# Side-chain swaps in a nanobody designed against a Fastidiosipila sanguinis carrier domain

A helix-borne phenylalanine, set among aliphatic and largely acidic neighbors, marked the binding site on the target, a carrier domain-containing protein from Fastidiosipila sanguinis. The binder was a nanobody (VHH). Every structure was modelled, and every effect on binding was judged by computation rather than measured.

Target sequence: MRMKNKTNKTDSDFSFADIIDIVKKSIAKVSHLKYDDISLEDNLTEKLELDSLSLIELVVDLESFFDLRIAEEDLDDVQTVEDACELIESKLRN

Starting nanobody: EVQLVESGGGVVQPGGSLRLSCVASRIDVSSRYMAWYRQTPGNQRDWLATIRRNGITDYADSVKGRFTVSRDNAKNTVYLQMNSLRPEDTALYYCRDLYKNYWGQGTLVTVSS

In silico complex, binder last:
Amino acid sequence: MRMKNKTNKTDSDFSFADIIDIVKKSIAKVSHLKYDDISLEDNLTEKLELDSLSLIELVVDLESFFDLRIAEEDLDDVQTVEDACELIESKLRN
Amino acid sequence: EVQLVESGGGVVQPGGSLRLSCVASRIDVSSRYMAWYRQTPGNQRDWLATIRRNGITDYADSVKGRFTVSRDNAKNTVYLQMNSLRPEDTALYYCRDLYKNYWGQGTLVTVSS
Repeated sequence: MRMKNKTNKTDSDFSFADIIDIVKKSIAKVSHLKYDDISLEDNLTEKLELDSLSLIELVVDLESFFDLRIAEEDLDDVQTVEDACELIESKLRN
Repeated sequence: EVQLVESGGGVVQPGGSLRLSCVASRIDVSSRYMAWYRQTPGNQRDWLATIRRNGITDYADSVKGRFTVSRDNAKNTVYLQMNSLRPEDTALYYCRDLYKNYWGQGTLVTVSS
């Protein structure tokens, strides 16, 4: 679908399943967690226990991977892994 | 522990149709993002389709228009309806729960004349 228009995005059409995989890998990278122990419903700070520095590293890693900008106000409603995935999808589709 | 059991694979001629089923236990498919993948020998598993907990579906370009993912919450089952099958659709097909990375054992689809 949104092809078309000189869109460099045909190869950047990450499926939502792809976004999930990448976000989980990034969480594992910035933490001591194993990929398979991360679930979409997990709260980033409570269940996964990411501290402020790990959260900053996560944002930086995701911005770099997806070539996106994530502003501080974008994070206001992000609590779970699923929320992070939905934020990334929203940024890629807009 | 979660179990996903795929079925419905078989041998079919090009242009034919098959419906794959994925019966889940210990999770509720209506509350999860469920996906279908396929794998040919020597290759990674390729994503085909996702059905989200709100019912939105997404498809890989290679199958869009030919495959339809759906679910029956009363039977705790996810389906992949495959139409206009081609020899390149020959693969082992897997069901996946995207929340906790659970996979089924796969069901083989062979498209051959």

Residues were numbered sequentially along each chain, not by an antibody scheme. Each step made one swap in the binder and was compared with the baseline, the best design up to that point.

Step 1. Introducing Arg96→His into the binder decreased its predicted affinity for the target. In CDR3, Arg96 had formed a salt bridge with target Asp21 and a hydrogen bond to target Tyr35. The variant could not be placed reliably. Histidine is shorter and mostly uncharged, so it probably could not sustain that pairing, and the baseline kept arginine.

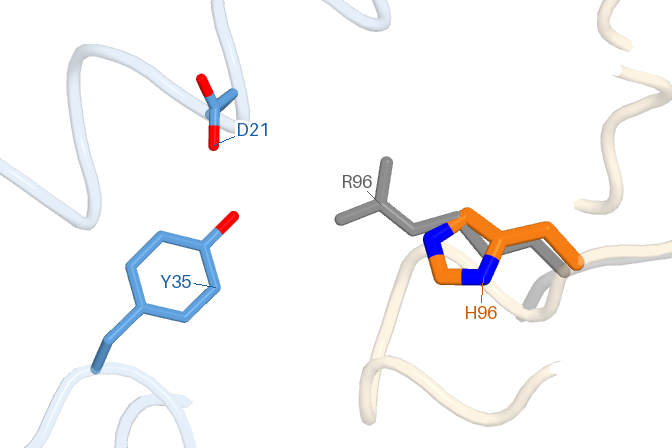
Arg96→His is shown near target Asp21 and Tyr35, with the old side chain in gray, the new one in orange and target residues in blue. In every panel, a dashed line is a polar contact in that particular model; only those that persist from model to model count as bonds in the text.

Step 2. The computed effect of Arg52→Ser on binding was strongly detrimental. This CDR2 arginine had rested against target Phe16 while pairing with target Glu89, using both its length and its charge. Serine offers neither, which may explain why no dependable binding mode emerged. The swap was discarded.

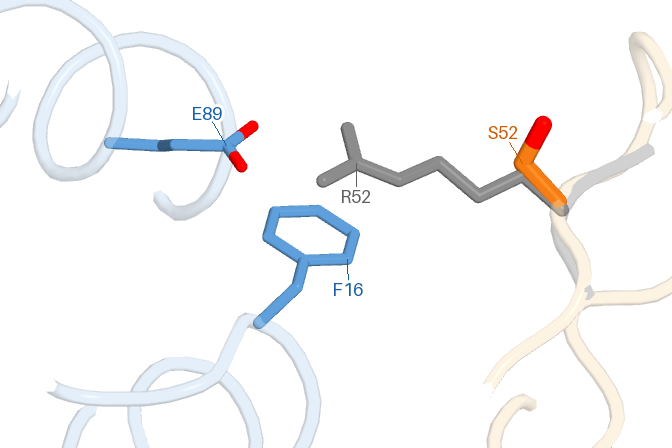
Arg52→Ser is overlaid on the earlier design's pose, beside target Phe16 and Glu89.

Step 3. For Arg52→Gly, predicted affinity fell far below the baseline. The position of the binder was again uncertain. Glycine left no side chain to cover target Phe16 or reach Glu89, and it may also have made CDR2 more flexible. Arg52 stayed.

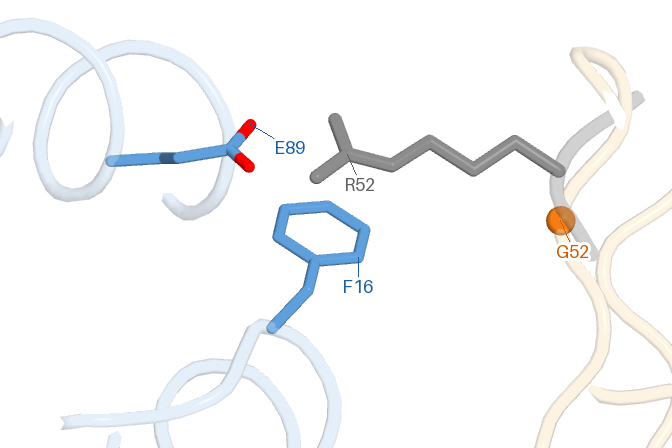
Arg52→Gly is shown with target Phe16 and Glu89.

Step 4. The binder was altered by Asn101→Thr, and its modelled grip on the target loosened sharply. Asn101, in CDR3, had lain against target Tyr35 and hydrogen-bonded to target Asp36. No trustworthy complex was obtained with threonine. Although also polar, it branches close to the backbone and probably could not put a donor where the amide had been. Asparagine was retained.

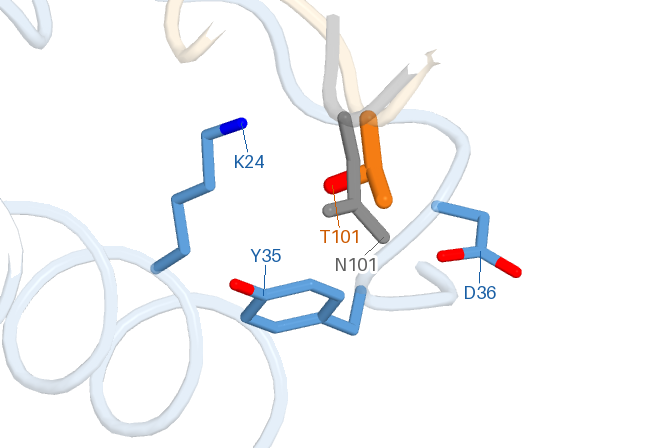
Asn101→Thr is shown with target Lys24, Tyr35 and Asp36.

Step 5. Introducing Tyr99→Arg greatly decreased predicted affinity, and the swap was dropped. The backbone of this CDR3 residue had hydrogen-bonded to target Lys24, Ser39 and the main chain of Leu40. Its side chain had touched Leu40 and hydrogen-bonded to target Glu82. The variant's placement was unresolved, but a long, positive side chain near Lys24 may have unsettled the close backbone pairing.

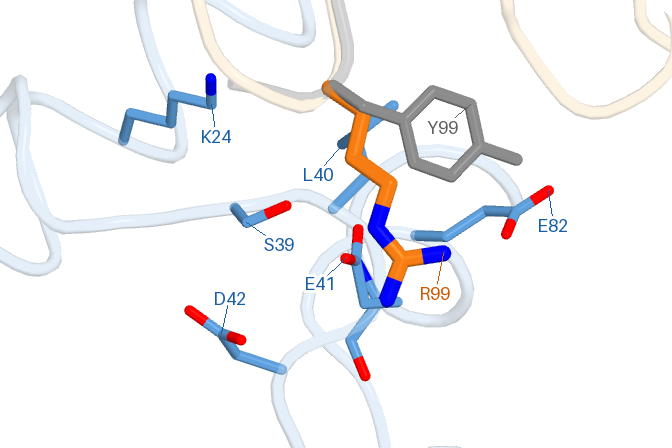
Tyr99→Arg is superimposed on the earlier design's pose, with target Lys24, Ser39, Leu40 and Glu82.

Step 6. The effect of Tyr33→Trp on predicted binding was severely detrimental. Tyr33, in CDR1, had nestled against target Phe16, Ile20 and Leu40, with hydrogen bonds to Glu82 and Glu86. Its ring suited the nonpolar patch and its hydroxyl the acidic rim. Tryptophan, larger and lacking that hydroxyl, plausibly fitted neither, and gave no credible binding mode. Tyrosine remained.

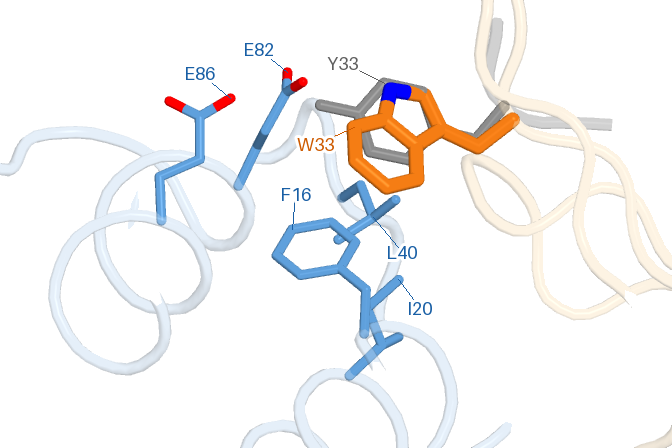
Tyr33→Trp is shown among target Phe16, Ile20, Leu40, Glu82 and Glu86.

Step 7. For Asp58→Glu, computed affinity showed a large improvement over the baseline. In CDR2, Asp58 had sat close to the like charge of target Glu89. Glu58 instead contacted target Ser15, hydrogen-bonded to the backbone of Phe16 and formed a salt bridge with Arg93. The extra methylene apparently carried the same charge from a repulsive spot to a complementary one. This variant became the baseline.

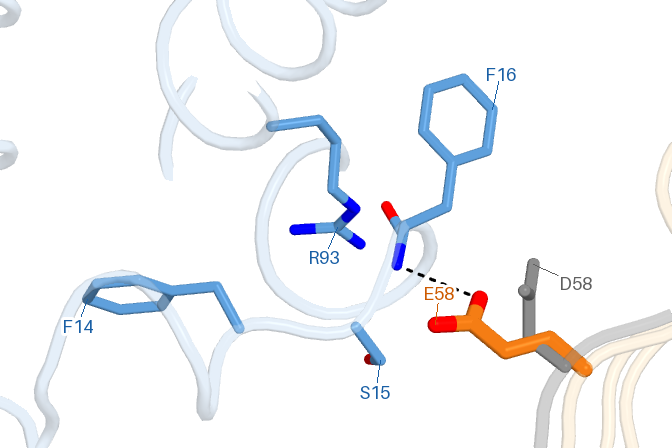
Asp58→Glu is shown with target Ser15, Phe16 and Arg93.

Step 8. The binder was altered by Asn101→Met, which greatly loosened its predicted grip. The model could not settle on a complex. Methionine might have lain against target Tyr35, but it cannot donate the hydrogen bond that asparagine had made to Asp36. Together with the threonine result, this suggested a need for both the shape and the polarity of the amide. Asn101 was kept.

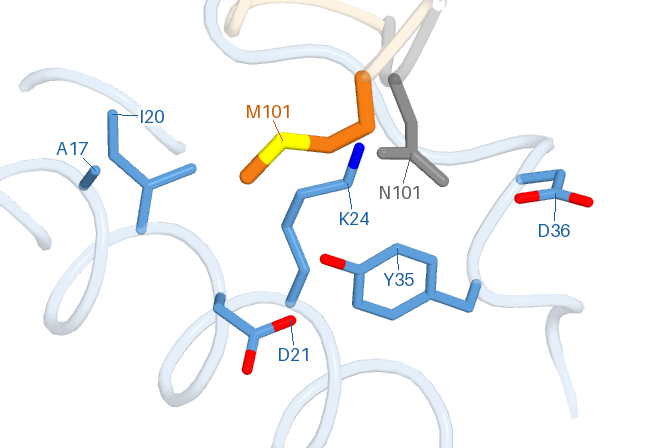
Asn101→Met is shown near target Asp21, Lys24, Tyr35 and Asp36.

Step 9. Introducing Leu98→Ile decreased modelled affinity by a wide margin, so leucine stayed. This CDR3 residue had fitted against target Ala17 and Ile20, and its backbone had hydrogen-bonded to Lys24. The isoleucine variant had no well-defined position. Because the two residues are similarly hydrophobic, shape was the likelier cause: branching nearer the backbone may have disturbed the packing or the loop conformation.

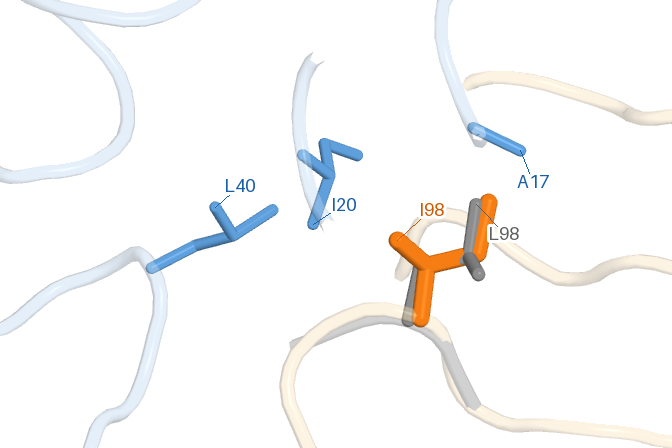
Leu98→Ile is laid over the earlier design's pose, next to target Ala17, Ile20 and Leu40.

Step 10. The computed effect of Tyr99→Arg, now made alongside Glu58, was again strongly detrimental. In this baseline, Tyr99 had retained its earlier contacts and also touched target Glu41. Arginine still yielded no reliable complex, despite the nearby acidic Glu41 and Glu82. The gain in CDR2 did not rescue the swap, and it was set aside.

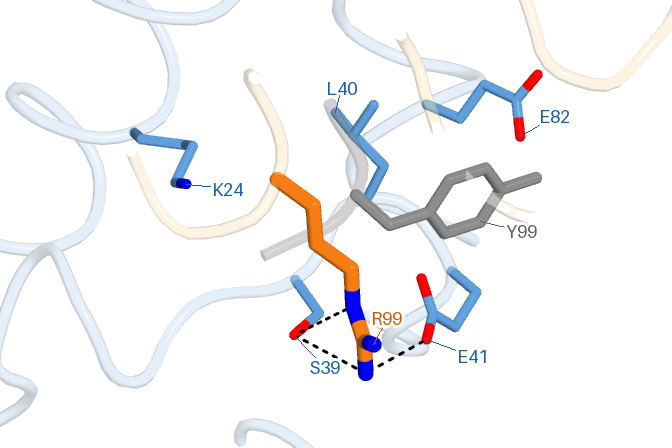
Tyr99→Arg is shown with target Lys24, Ser39, Leu40, Glu41 and Glu82.

Step 11. For Arg52→Tyr, predicted affinity declined steeply from the baseline. Tyrosine still lay against target Phe16, and it both touched and hydrogen-bonded to Glu89, but the salt bridge was gone. A neutral hydrogen bond from a rigid ring appeared to be a poor substitute for a charge pair on a flexible chain. Arginine was retained.

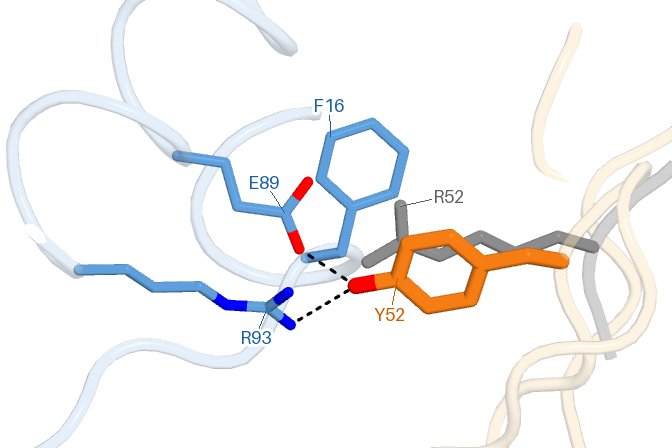
Arg52→Tyr is shown with target Phe16, Glu89 and Arg93.

Step 12. The binder was altered by Lys100→Tyr, and its computed grip loosened. Lys100, in CDR3, had contacted target Asp37 and Ser39. Tyrosine kept Ser39 and exchanged Asp37 for Glu41, to which it hydrogen-bonded. These contacts did not clearly explain the decline, although removing a positive charge beside an acidic loop may have contributed. Lysine stayed.

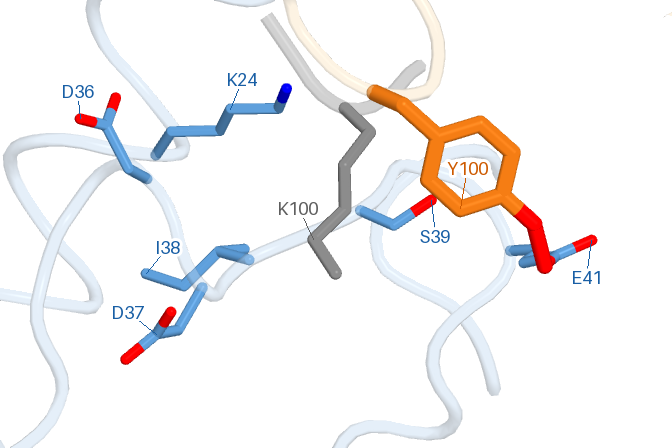
Lys100→Tyr is shown beside target Asp37, Ser39 and Glu41.

Step 13. Introducing Arg52→Ser into the Glu58 baseline greatly decreased predicted affinity. As in step 2, the binder could not be located with confidence. The contacts gained by neighboring Glu58 evidently did not compensate for those of arginine with target Phe16 and Glu89, and the baseline was unchanged.

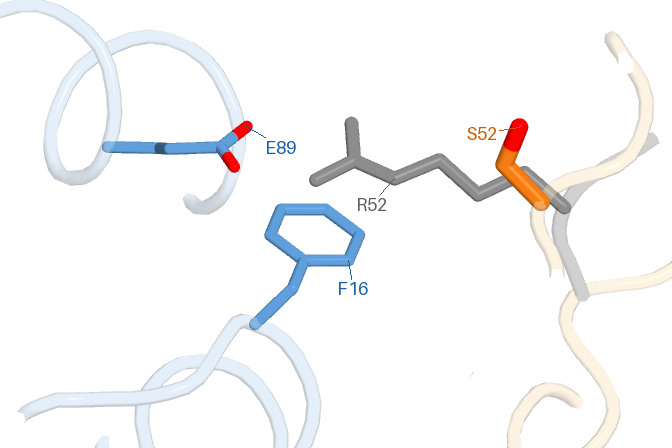
Arg52→Ser is shown near target Phe16 and Glu89.

Step 14. The effect of Tyr99→Lys on modelled binding was highly detrimental, and the swap was not kept. Like arginine, lysine left the arrangement of the complex in doubt. This strengthened the inference that a long cation was ill suited to a position whose backbone paired with target Lys24, Ser39 and Leu40.

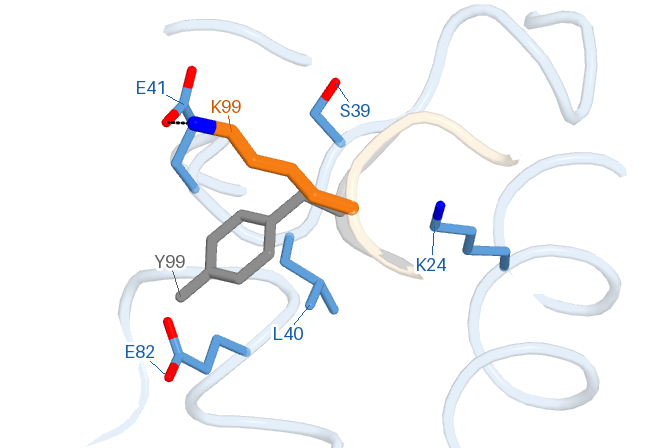
Tyr99→Lys is shown with target Lys24, Ser39, Leu40, Glu41 and Glu82.

Step 15. For Arg53→Lys, predicted affinity improved over the baseline. Both residues formed a salt bridge from CDR2 to target Glu82, so the contacts did not account for the gain. The slimmer lysine may simply have made the same pairing more comfortably. Lys53 joined Glu58 in the baseline.

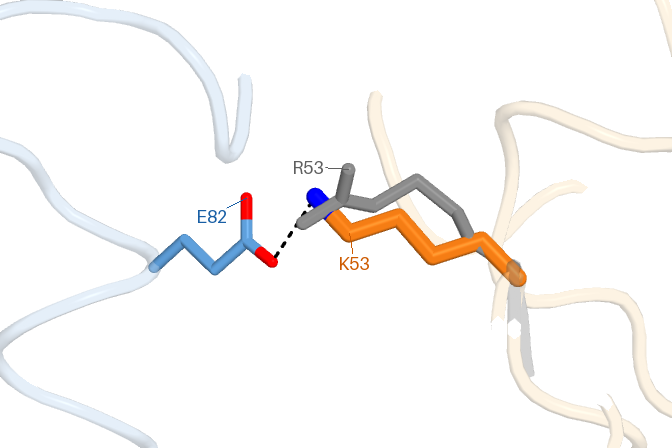
Arg53→Lys is shown with target Glu82.

Step 16. The binder was altered by Arg52→Met, which loosened its predicted grip. Methionine preserved the contact with target Phe16 but lost the salt bridge to Glu89. The decline was milder than those seen on earlier baselines with serine, glycine or tyrosine. A long, flexible chain therefore seemed to supply part of arginine's contribution, and the charge the remainder. Arg52 was kept.

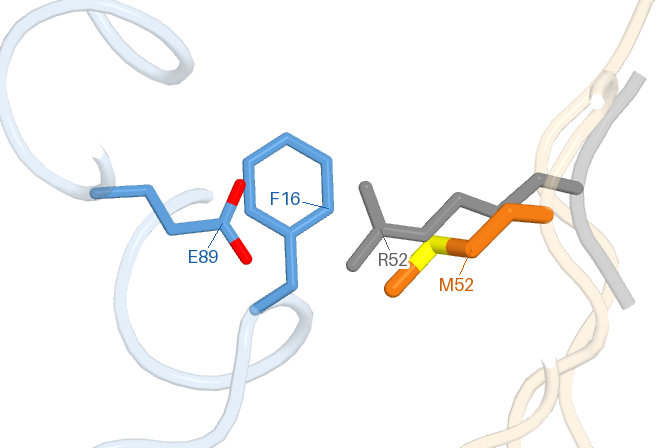
Arg52→Met is shown with target Phe16 and Glu89.

Step 17. Introducing Tyr99→Asn increased predicted affinity, and the swap was adopted. Asparagine kept the backbone hydrogen bonds to target Lys24 and Leu40 and still lay against Leu40 and Glu41. It gave up the hydrogen bonds to Ser39 and Glu82, so the gain was not explained by new contacts. The ring was evidently dispensable. A compact, neutral residue may have let the backbone pairing settle where arginine and lysine had disrupted it.

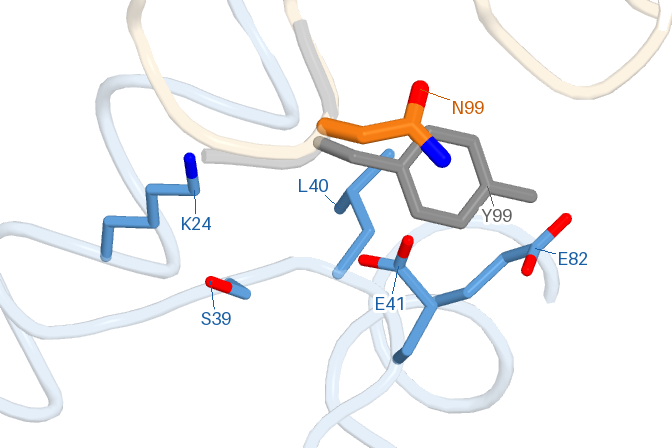
Tyr99→Asn is shown with target Lys24, Ser39, Leu40, Glu41 and Glu82.

The best design overall carried Arg53→Lys, Asp58→Glu and Tyr99→Asn. It was predicted to bind far better than the starting nanobody, and its interface was modelled with confidence.

Final nanobody: EVQLVESGGGVVQPGGSLRLSCVASRIDVSSRYMAWYRQTPGNQRDWLATIRKNGITEYADSVKGRFTVSRDNAKNTVYLQMNSLRPEDTALYYCRDLNKNYWGQGTLVTVSS

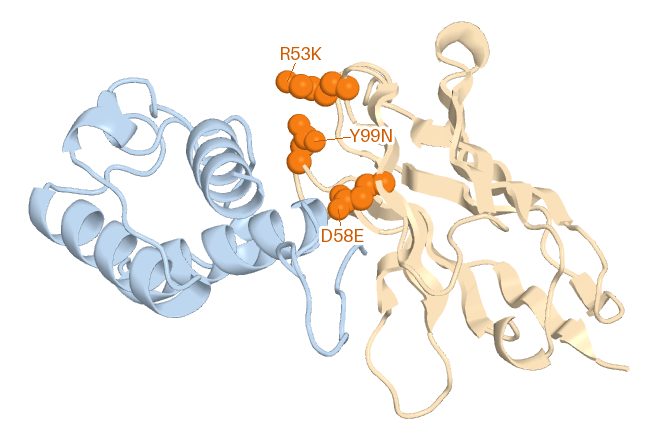
The whole final complex is shown with the target in pale blue, the binder in pale orange and the side chains that differ from the start as orange spheres.

The predictions favored a binder that covered the target's nonpolar patch with closely fitting side chains. Binder Tyr33 lay on target Phe16 and Leu40 while hydrogen-bonding to Glu82, and binder Leu98 met Ala17 and Ile20. Framework Trp47, which was never varied, contacted target Ser15 and Ala17.

Around that patch, the models favored opposite charges with suitable reach: binder Arg52 across target Phe16 to Glu89, Lys53 to Glu82, Glu58 to Arg93, and Arg96 to Asp21. Along CDR3, they preferred a compact, neutral residue at 99 with its backbone paired to target Lys24 and Leu40, lysine at 100 beside Ser39, and asparagine at 101 against Tyr35 and Asp36.

The predictions argued against neutral residues at binder positions 52 and 96, a short acid at 58 near target Glu89, and long cations at 99. They also disfavored tryptophan at 33, isoleucine at 98, tyrosine at 100, and threonine or methionine at 101.